How does an antibody grip a patch of strands and loops where small greasy side chains sit among charged ones? It has to cover the nonpolar surface without stranding a charge or a backbone amide. That was the problem posed by our target, an SH3 domain-containing protein from an unclassified Streptomyces. Every structure and binding effect I describe was computed, and none was measured.

Here is the target: MSLRIREHPTTRSRVLGSLPPCTVIAVDRSQAGQRVGNTRTWYGLEGQRGWVSGAYTHTLRPVLTG

And here is the starting antibody Fv: VH: EVQLVQSGGDLVQPGGSLRLSCAVSGFSISTSFMTWVRQAPGRGLEWVSLIWADGSTNYADSVKGRFTISRDNSKNTLYLQMNSLRVEDTAVYYCARLLLLFTGNGAMLYWGQGTLVTVSS VL: DIQMTQSPSALSASVGDRVTITCQASQDISTNVNWYQQKPGKAPKLLIYDASNLQTGVPSRFSGGGSGTDFTFTISSLQPEDIATYYCHQGNPYPMTFGQGTKVELK

Here is the predicted structure of the unmutated complex.
């Protein structure tokens, strides 16, 4: 299942690209955005524009919300 | 161009206080994961503190209750307030930006130049 | 806390030699290991993340491997500019921990 990269932290924004399944994804920023599933957290990709929803990431900890 | 420029290192007496600064350019600290790591003279690296993008914080047990990590988003600057300093807090202190991997791993990609804190009578 | 035991603490090698450093975690950490190079008077530099991934701009003579508790870091052909101390790092942020370092010197 490919993971979509969004211009803004919302599923209503432009899709900038996608990441293949099983890609090791590096992120360097986060911010709140549109709720997807159980989370409003979105992560910014290292070295490029774009955001991915935390709802589709099994490897990041929910510690960013405290 | 990413830069982390540190300041505020000094010689202080035990029980004293000091605030370290880490001025950042090339990215916004308000959405970043920022950390402090220290290295005592001739010793290895020791994690000190972490501030998450949402403002929540974590501390090593050795500094908990004495050190406070904070940031001023309008100045794009990270701080470490160090109180009740001890001789064993003597170290070079580095600020760094944490990179998170979806594997659950964190790595420090961008580092400041380091600043020396000496705690001595 | 997860302890990282790094071996050896120091080594001497000649230009062109293969150098191998090992790091053992006190519990299974999957691939959550990173490797840093630190030259005297400088901040550490990230070389390898997530056990085996080479950071952008790092020469291909550097490599890493392993999973679980046993990890390796290799310089395939030592160059003079590789003289430094190398650290493994367990990157789970509660709390992050480092190996004690390996000082690599020219023979």
């Amino acid at each position: 299942m490919s993971l979509r990269i969004r211009e803004h932290p919302t599923t209503r924004s432009r899709v900038l690209g996608s990441l293949p399944p099983c890609t090791v994804i590096a992120v360097d920023r986060s911010q709140a955005g549109q709720r997807v599933g159980n989370t409003r957290t979105w992560y910014g990709l290292e070295g490029q524009r774009g955001w991915v929803s935390g709802a589709y990431t099994h490897t990041l900890r929910p510690v960013l919300t405290g | 161009e990413v830069q982390l420029v540190q300041s505020g290192g000094d010689l202080v007496q035990p029980g004293g206080s000091l605030r370290l600064s880490c001025a950042v350019s090339g990215f916004s600290i308000s959405t970043s994961f920022m950390t402090w790591v220290r290295q005592a003279p001739g010793r290895g690296l020791e994690w000190v503190s972490l501030i998450w993008a949402d403002g929540s914080t974590n501390y090593a047990d050795s500094v908990k209750g004495r050190f406070t990590i904070s940031r001023d988003n309008s100045k794009n600057t990270l701080y470490l307030q160090m109180n009740s300093l001890r001789v064993e807090d003597t170290a070079v202190y580095y600020c760094a930006r944490l990179l998170l991997l979806f594997t659950g791993n964190g790595a420090m990609l961008y580092w400041g130049q380091g600043t020396l804190v000496t705690v001595s009578s | 806390d997860i302890q990282m035991t790094q071996s050896p603490s120091a080594l001497s090698a000649s230009v062109g030699d293969r150098v191998t450093i090992t790091c053992q975690a006190s519990q299974d950490i999957s691939t959550n290991v990173n490797w840093y190079q630190q030259k005297p008077g400088k901040a550490p530099k990230l070389l390898i993340y997530d056990a085996s991934n080479l950071q952008t701009g790092v020469p291909s003579r550097f490599s890493g491997g392993g999973s679980g508790t046993d990890f390796t870091f290799t310089i395939s052909s030592l160059q003079p500019e590789d003289i430094a101390t190398y650290y493994c790092h367990q990157g789970n942020p509660y709390p992050m921990t480092f190996g004690q370092g390996t000082k690599v010197e020219l023979k």

H: and L: mark the binder's heavy and light chains, each numbered sequentially, and unprefixed residues belong to the target. At the start, CDR-H3 paired its backbone with I25 and V27, and H:R97 formed a salt bridge with D28. A script chose the replacements, and each trial built on the current lead.

We begin with H:F33T, in CDR-H1, where the phenylalanine lay against V27, D28, R29, S30 and Y43. When introduced into this binder, the replacement was predicted to impair binding. No reliable pose emerged, so I can only infer that threonine was too small and polar to stand in for the ring.

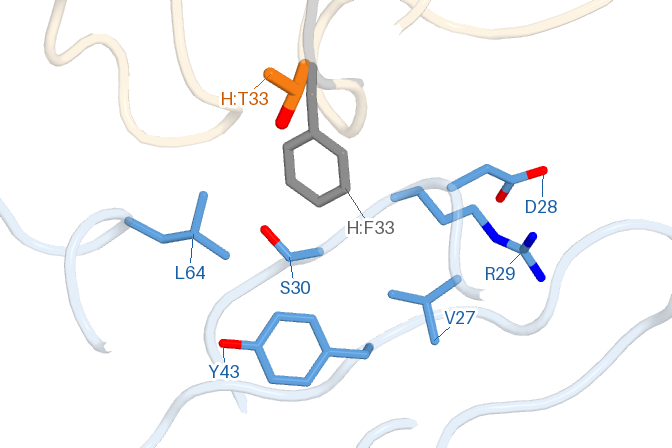
H:F33T laid onto the earlier pose near V27 to S30 and Y43, with the old side chain gray, the new one orange and target residues blue. Only one of the repeated predictions is pictured each time, with dashes for its possible hydrogen bonds; some don't hold up in repeat predictions, and the text doesn't count them.

Consider H:D54Q, in CDR-H2, where the aspartate had no consistent contact with the target. Relative to the current lead, predicted affinity was lowered. The variant could not be placed with confidence. Losing the negative charge may have mattered, but the starting contacts offered no explanation.

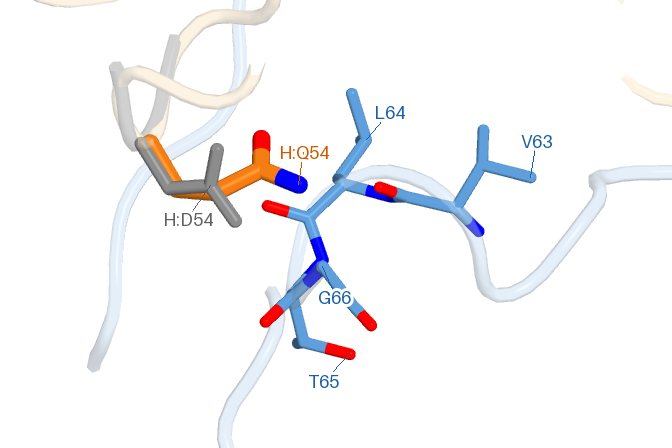
H:D54Q laid onto the earlier pose, beside V63, L64, T65 and G66.

The third trial, H:F33L, returned to the ring covering V27 to S30 and Y43. Adding it was expected to make binding weaker. Again the pose was uncertain. Leucine is thoroughly hydrophobic, so greasiness alone apparently could not replace a broad, flat face.

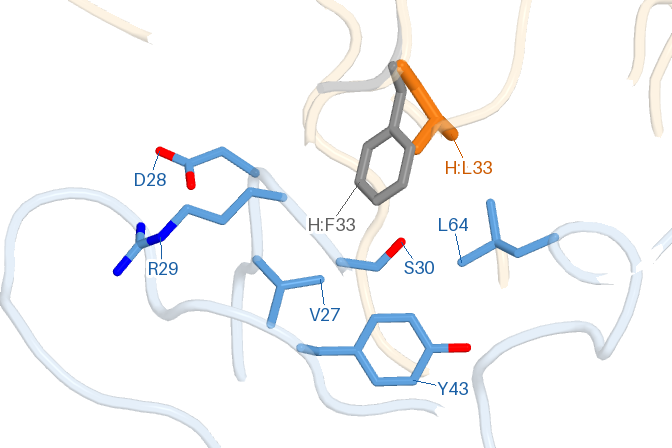
H:F33L laid onto the earlier pose, near V27 to S30 and Y43.

Next came H:N58Y+H:F102L. The asparagine, in CDR-H2, had no lasting contact. The phenylalanine, in CDR-H3, touched I25, V27, V52, T57 and L60, and made backbone hydrogen bonds to I25 and T59. Together, the replacements greatly improved predicted binding, and this became the current lead. H:Y58 hydrogen-bonded to R61 and rested on P62 and L64, while H:W52 gained L60. H:L102 kept I25, V27 and T57 but gave up the rest. The tyrosine's reach made it an attractive explanation, although this trial could not divide the credit.

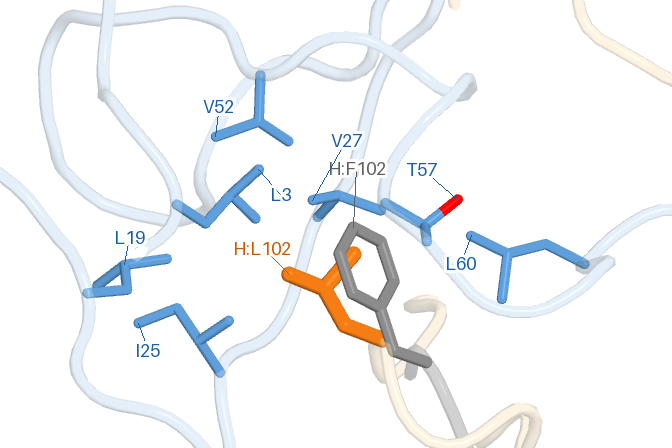
H:F102L, with L3, L19, I25, V27, V52, T57 and L60 around it.

Now take H:L109V+L:Y94P. The CDR-H3 leucine only grazed E46, and the CDR-L3 tyrosine leaned on P62. Computed affinity fell relative to the current lead. The valine had no stable contact, while the proline still met P62. Proline restricts the backbone and lacks an amide hydrogen, which might have hurt, but either replacement could have been responsible.

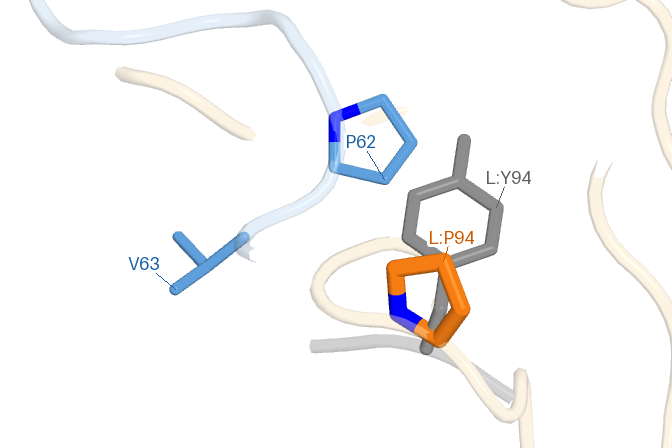
L:Y94P beside P62 and V63.

With H:L101Y, we changed a CDR-H3 leucine that sat against A26. The prediction was tighter binding, and the tyrosine was carried forward. It also sat against A26, and H:T103 picked up a contact with V24. Perhaps the loop settled better along the target, though the contacts at H:101 itself did not explain the gain.

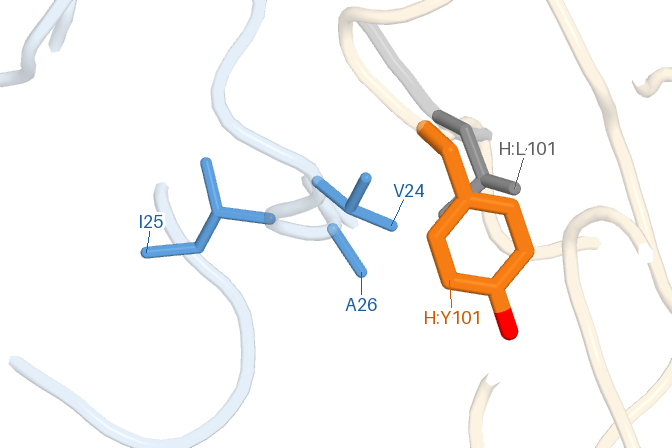
H:L101Y alongside V24, I25 and A26.

Trial seven was H:Y58Q, replacing the tyrosine that engaged R61, P62 and L64. Introducing it severely impaired modelled binding. Glutamine held none of those partners. H:L102 gained L60, but H:W52 lost it, H:L50 lost P62 and H:T103 lost V24. Glutamine can form hydrogen bonds, so the missing ingredient was probably the ring, which could cover nonpolar surface while positioning a polar group.

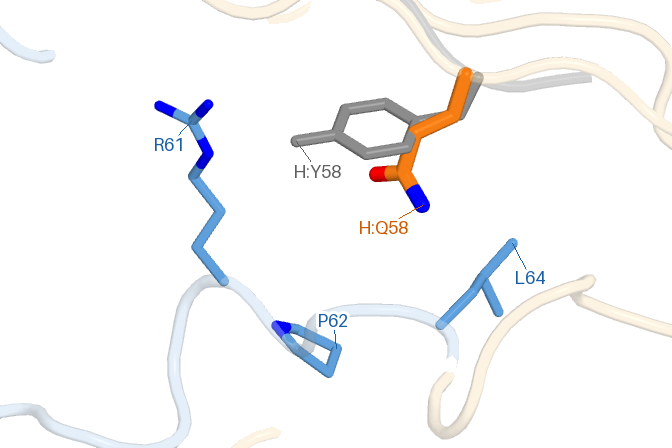
H:Y58Q near R61, P62 and L64.

Consider next H:F33I, where the phenylalanine now contacted D28, R29, S30 and Y43. Predicted affinity dropped far below that of the current lead, and there was no trustworthy pose. Threonine, leucine and isoleucine had all fallen short, suggesting that this spot needed the size and flatness of an aromatic ring.

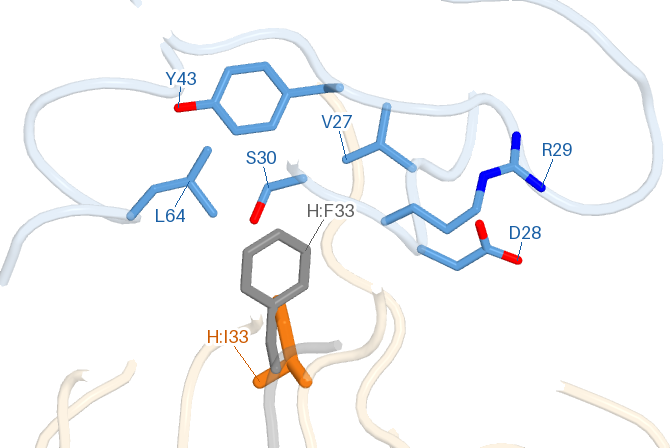
H:F33I near V27 to S30, Y43 and L64.

Then came H:T31Q+H:Y101I. The CDR-H1 threonine paired its backbone with S30, and the tyrosine touched A26. Adding both was expected to leave binding about the same, and the current lead stayed. H:Q31 kept the backbone pairing and added a hydrogen bond to the target's Q31, while H:I101 still touched A26. Both replacements may have been neutral, or a gain may have cancelled a loss.

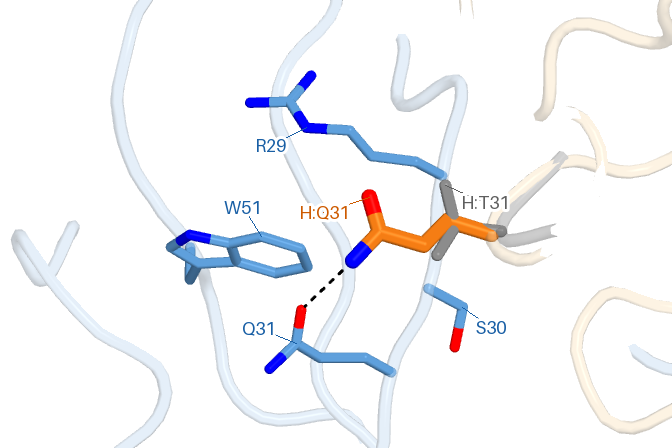
H:T31Q with the target's R29, S30, Q31 and W51.

H:A53I changed a CDR-H2 alanine that nestled against S30. In this binder, it was predicted to impair binding sharply. No dependable pose was found. My inference is that a methyl group already filled the space, leaving no room for a larger, branched side chain.

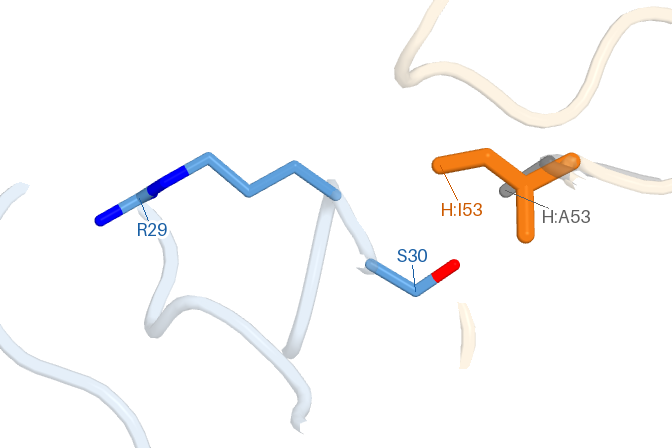
H:A53I next to R29 and S30.

Look now at H:L100V, in CDR-H3. The leucine paired its backbone with V27 and touched V27 and L60. Computed affinity was raised, and this variant became the current lead. Valine preserved all those contacts. Elsewhere, H:F33 regained V27, L:D1 hydrogen-bonded to T65, and L:N92 to the backbone of V63, while H:L50 lost P62 and H:L102 lost T57. Valine favors an extended backbone, which plausibly suited the strand pairing, and its smaller size may have let the chains settle differently.

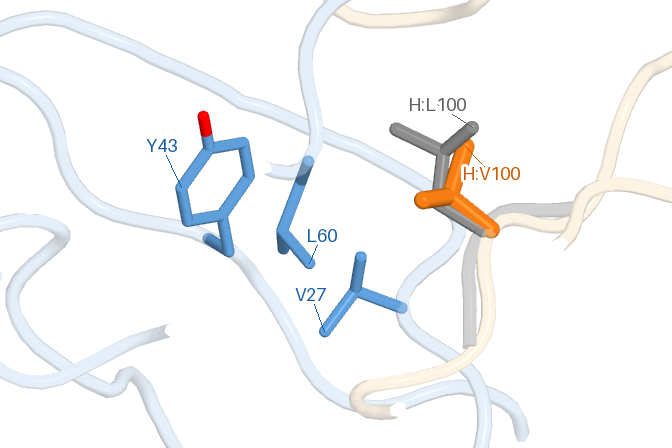
H:L100V among V27, Y43 and L60.

In H:Y110I, the outgoing CDR-H3 tyrosine just brushed E46. The replacement was expected to make little difference to binding, and it was not kept. Isoleucine made no persistent contact, so that glancing touch had probably contributed little.

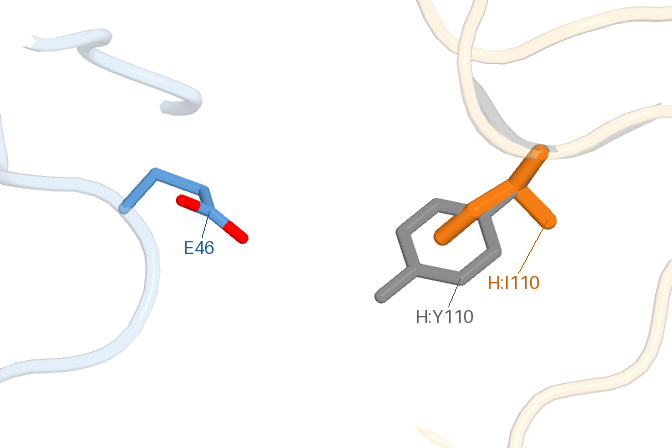
H:Y110I near E46.

H:Y58N restored the original residue in place of the tyrosine that met R61, P62 and L64. It greatly impaired predicted binding. Asparagine lost those partners, H:W52 traded L60 and P62 for V63, and H:F33 lost Y43, although H:L102 recovered T59 and L60. This reversal isolated the tyrosine's value in the current lead. As with glutamine, an amide apparently could not do the ring's job.

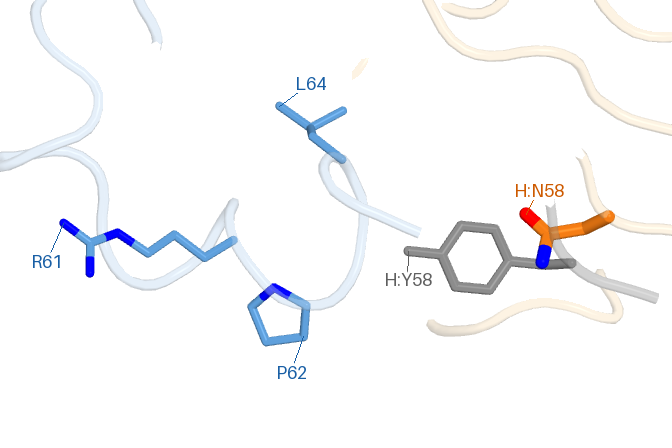
H:Y58N with R61, P62 and L64.

Consider H:Y101L, another reversal, at the tyrosine facing A26. Predicted affinity was lowered. Leucine still reached A26, so the contacts did not account for the difference. Tyrosine had twice outranked leucine, but the even result with H:T31Q+H:Y101I left open whether a ring was required.

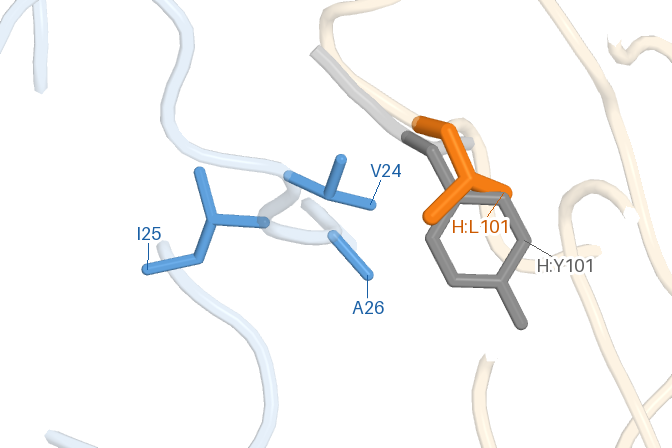
H:Y101L beside V24, I25 and A26.

L:Y94F removed the hydroxyl from a tyrosine that rested on P62 and now also made backbone hydrogen bonds with V63 and T65. Binding was expected to become much weaker. Phenylalanine kept P62 but lost the hydrogen bonds. Since those ran through the backbone, the hydroxyl may have helped indirectly, by positioning the loop, though the contacts did not show how.

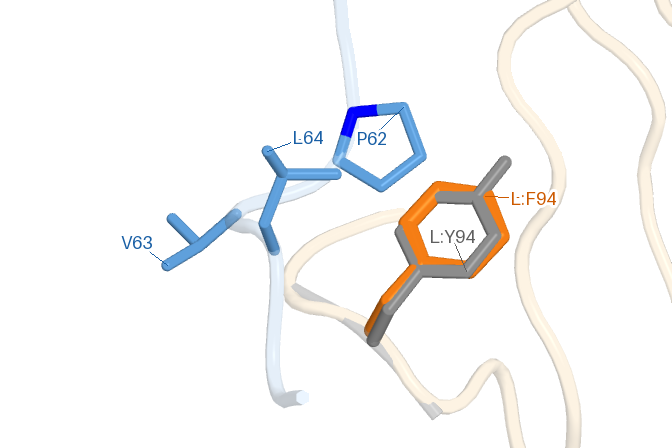
L:Y94F near P62, V63 and L64.

The best design overall was therefore H:N58Y+H:L100V+H:L101Y+H:F102L, with a confidently modelled interface and predicted binding far better than at the start.

Here is its sequence: VH: EVQLVQSGGDLVQPGGSLRLSCAVSGFSISTSFMTWVRQAPGRGLEWVSLIWADGSTYYADSVKGRFTISRDNSKNTLYLQMNSLRVEDTAVYYCARLLVYLTGNGAMLYWGQGTLVTVSS VL: DIQMTQSPSALSASVGDRVTITCQASQDISTNVNWYQQKPGKAPKLLIYDASNLQTGVPSRFSGGGSGTDFTFTISSLQPEDIATYYCHQGNPYPMTFGQGTKVELK

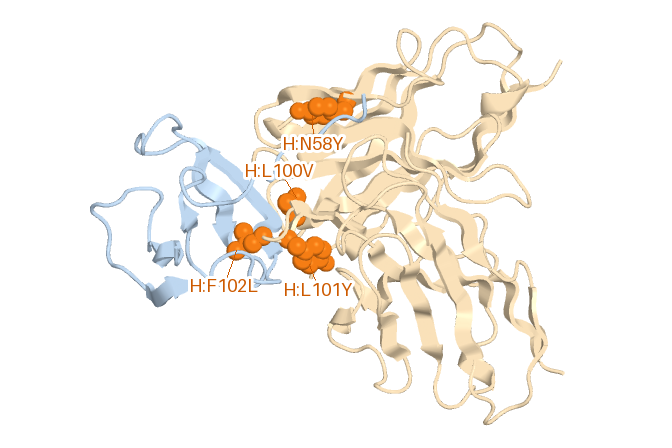
The whole final complex, with the target pale blue, the binder pale orange and side chains that differ from the start as orange spheres.

So what does this target want? The predictions favored a CDR-H3 backbone paired with I25 and V27, with compact valine at H:100 and tyrosine over leucine at H:101. Leucine at H:102 was compatible but never tested alone. The H:R97 salt bridge to D28 was also present in the final model, though untested.

On one side, they favored phenylalanine at H:33, spread over V27 to S30 and Y43, and little alanine at H:53. On the other, they favored tyrosines at H:58 and L:94, along the stretch from R61 to T65, and aspartate at H:54, which in the final model formed a salt bridge with R61. By these predictions, avoid smaller nonaromatic residues at H:33, bulk at H:53, amides at H:54 or H:58, and losing the hydroxyl at L:94.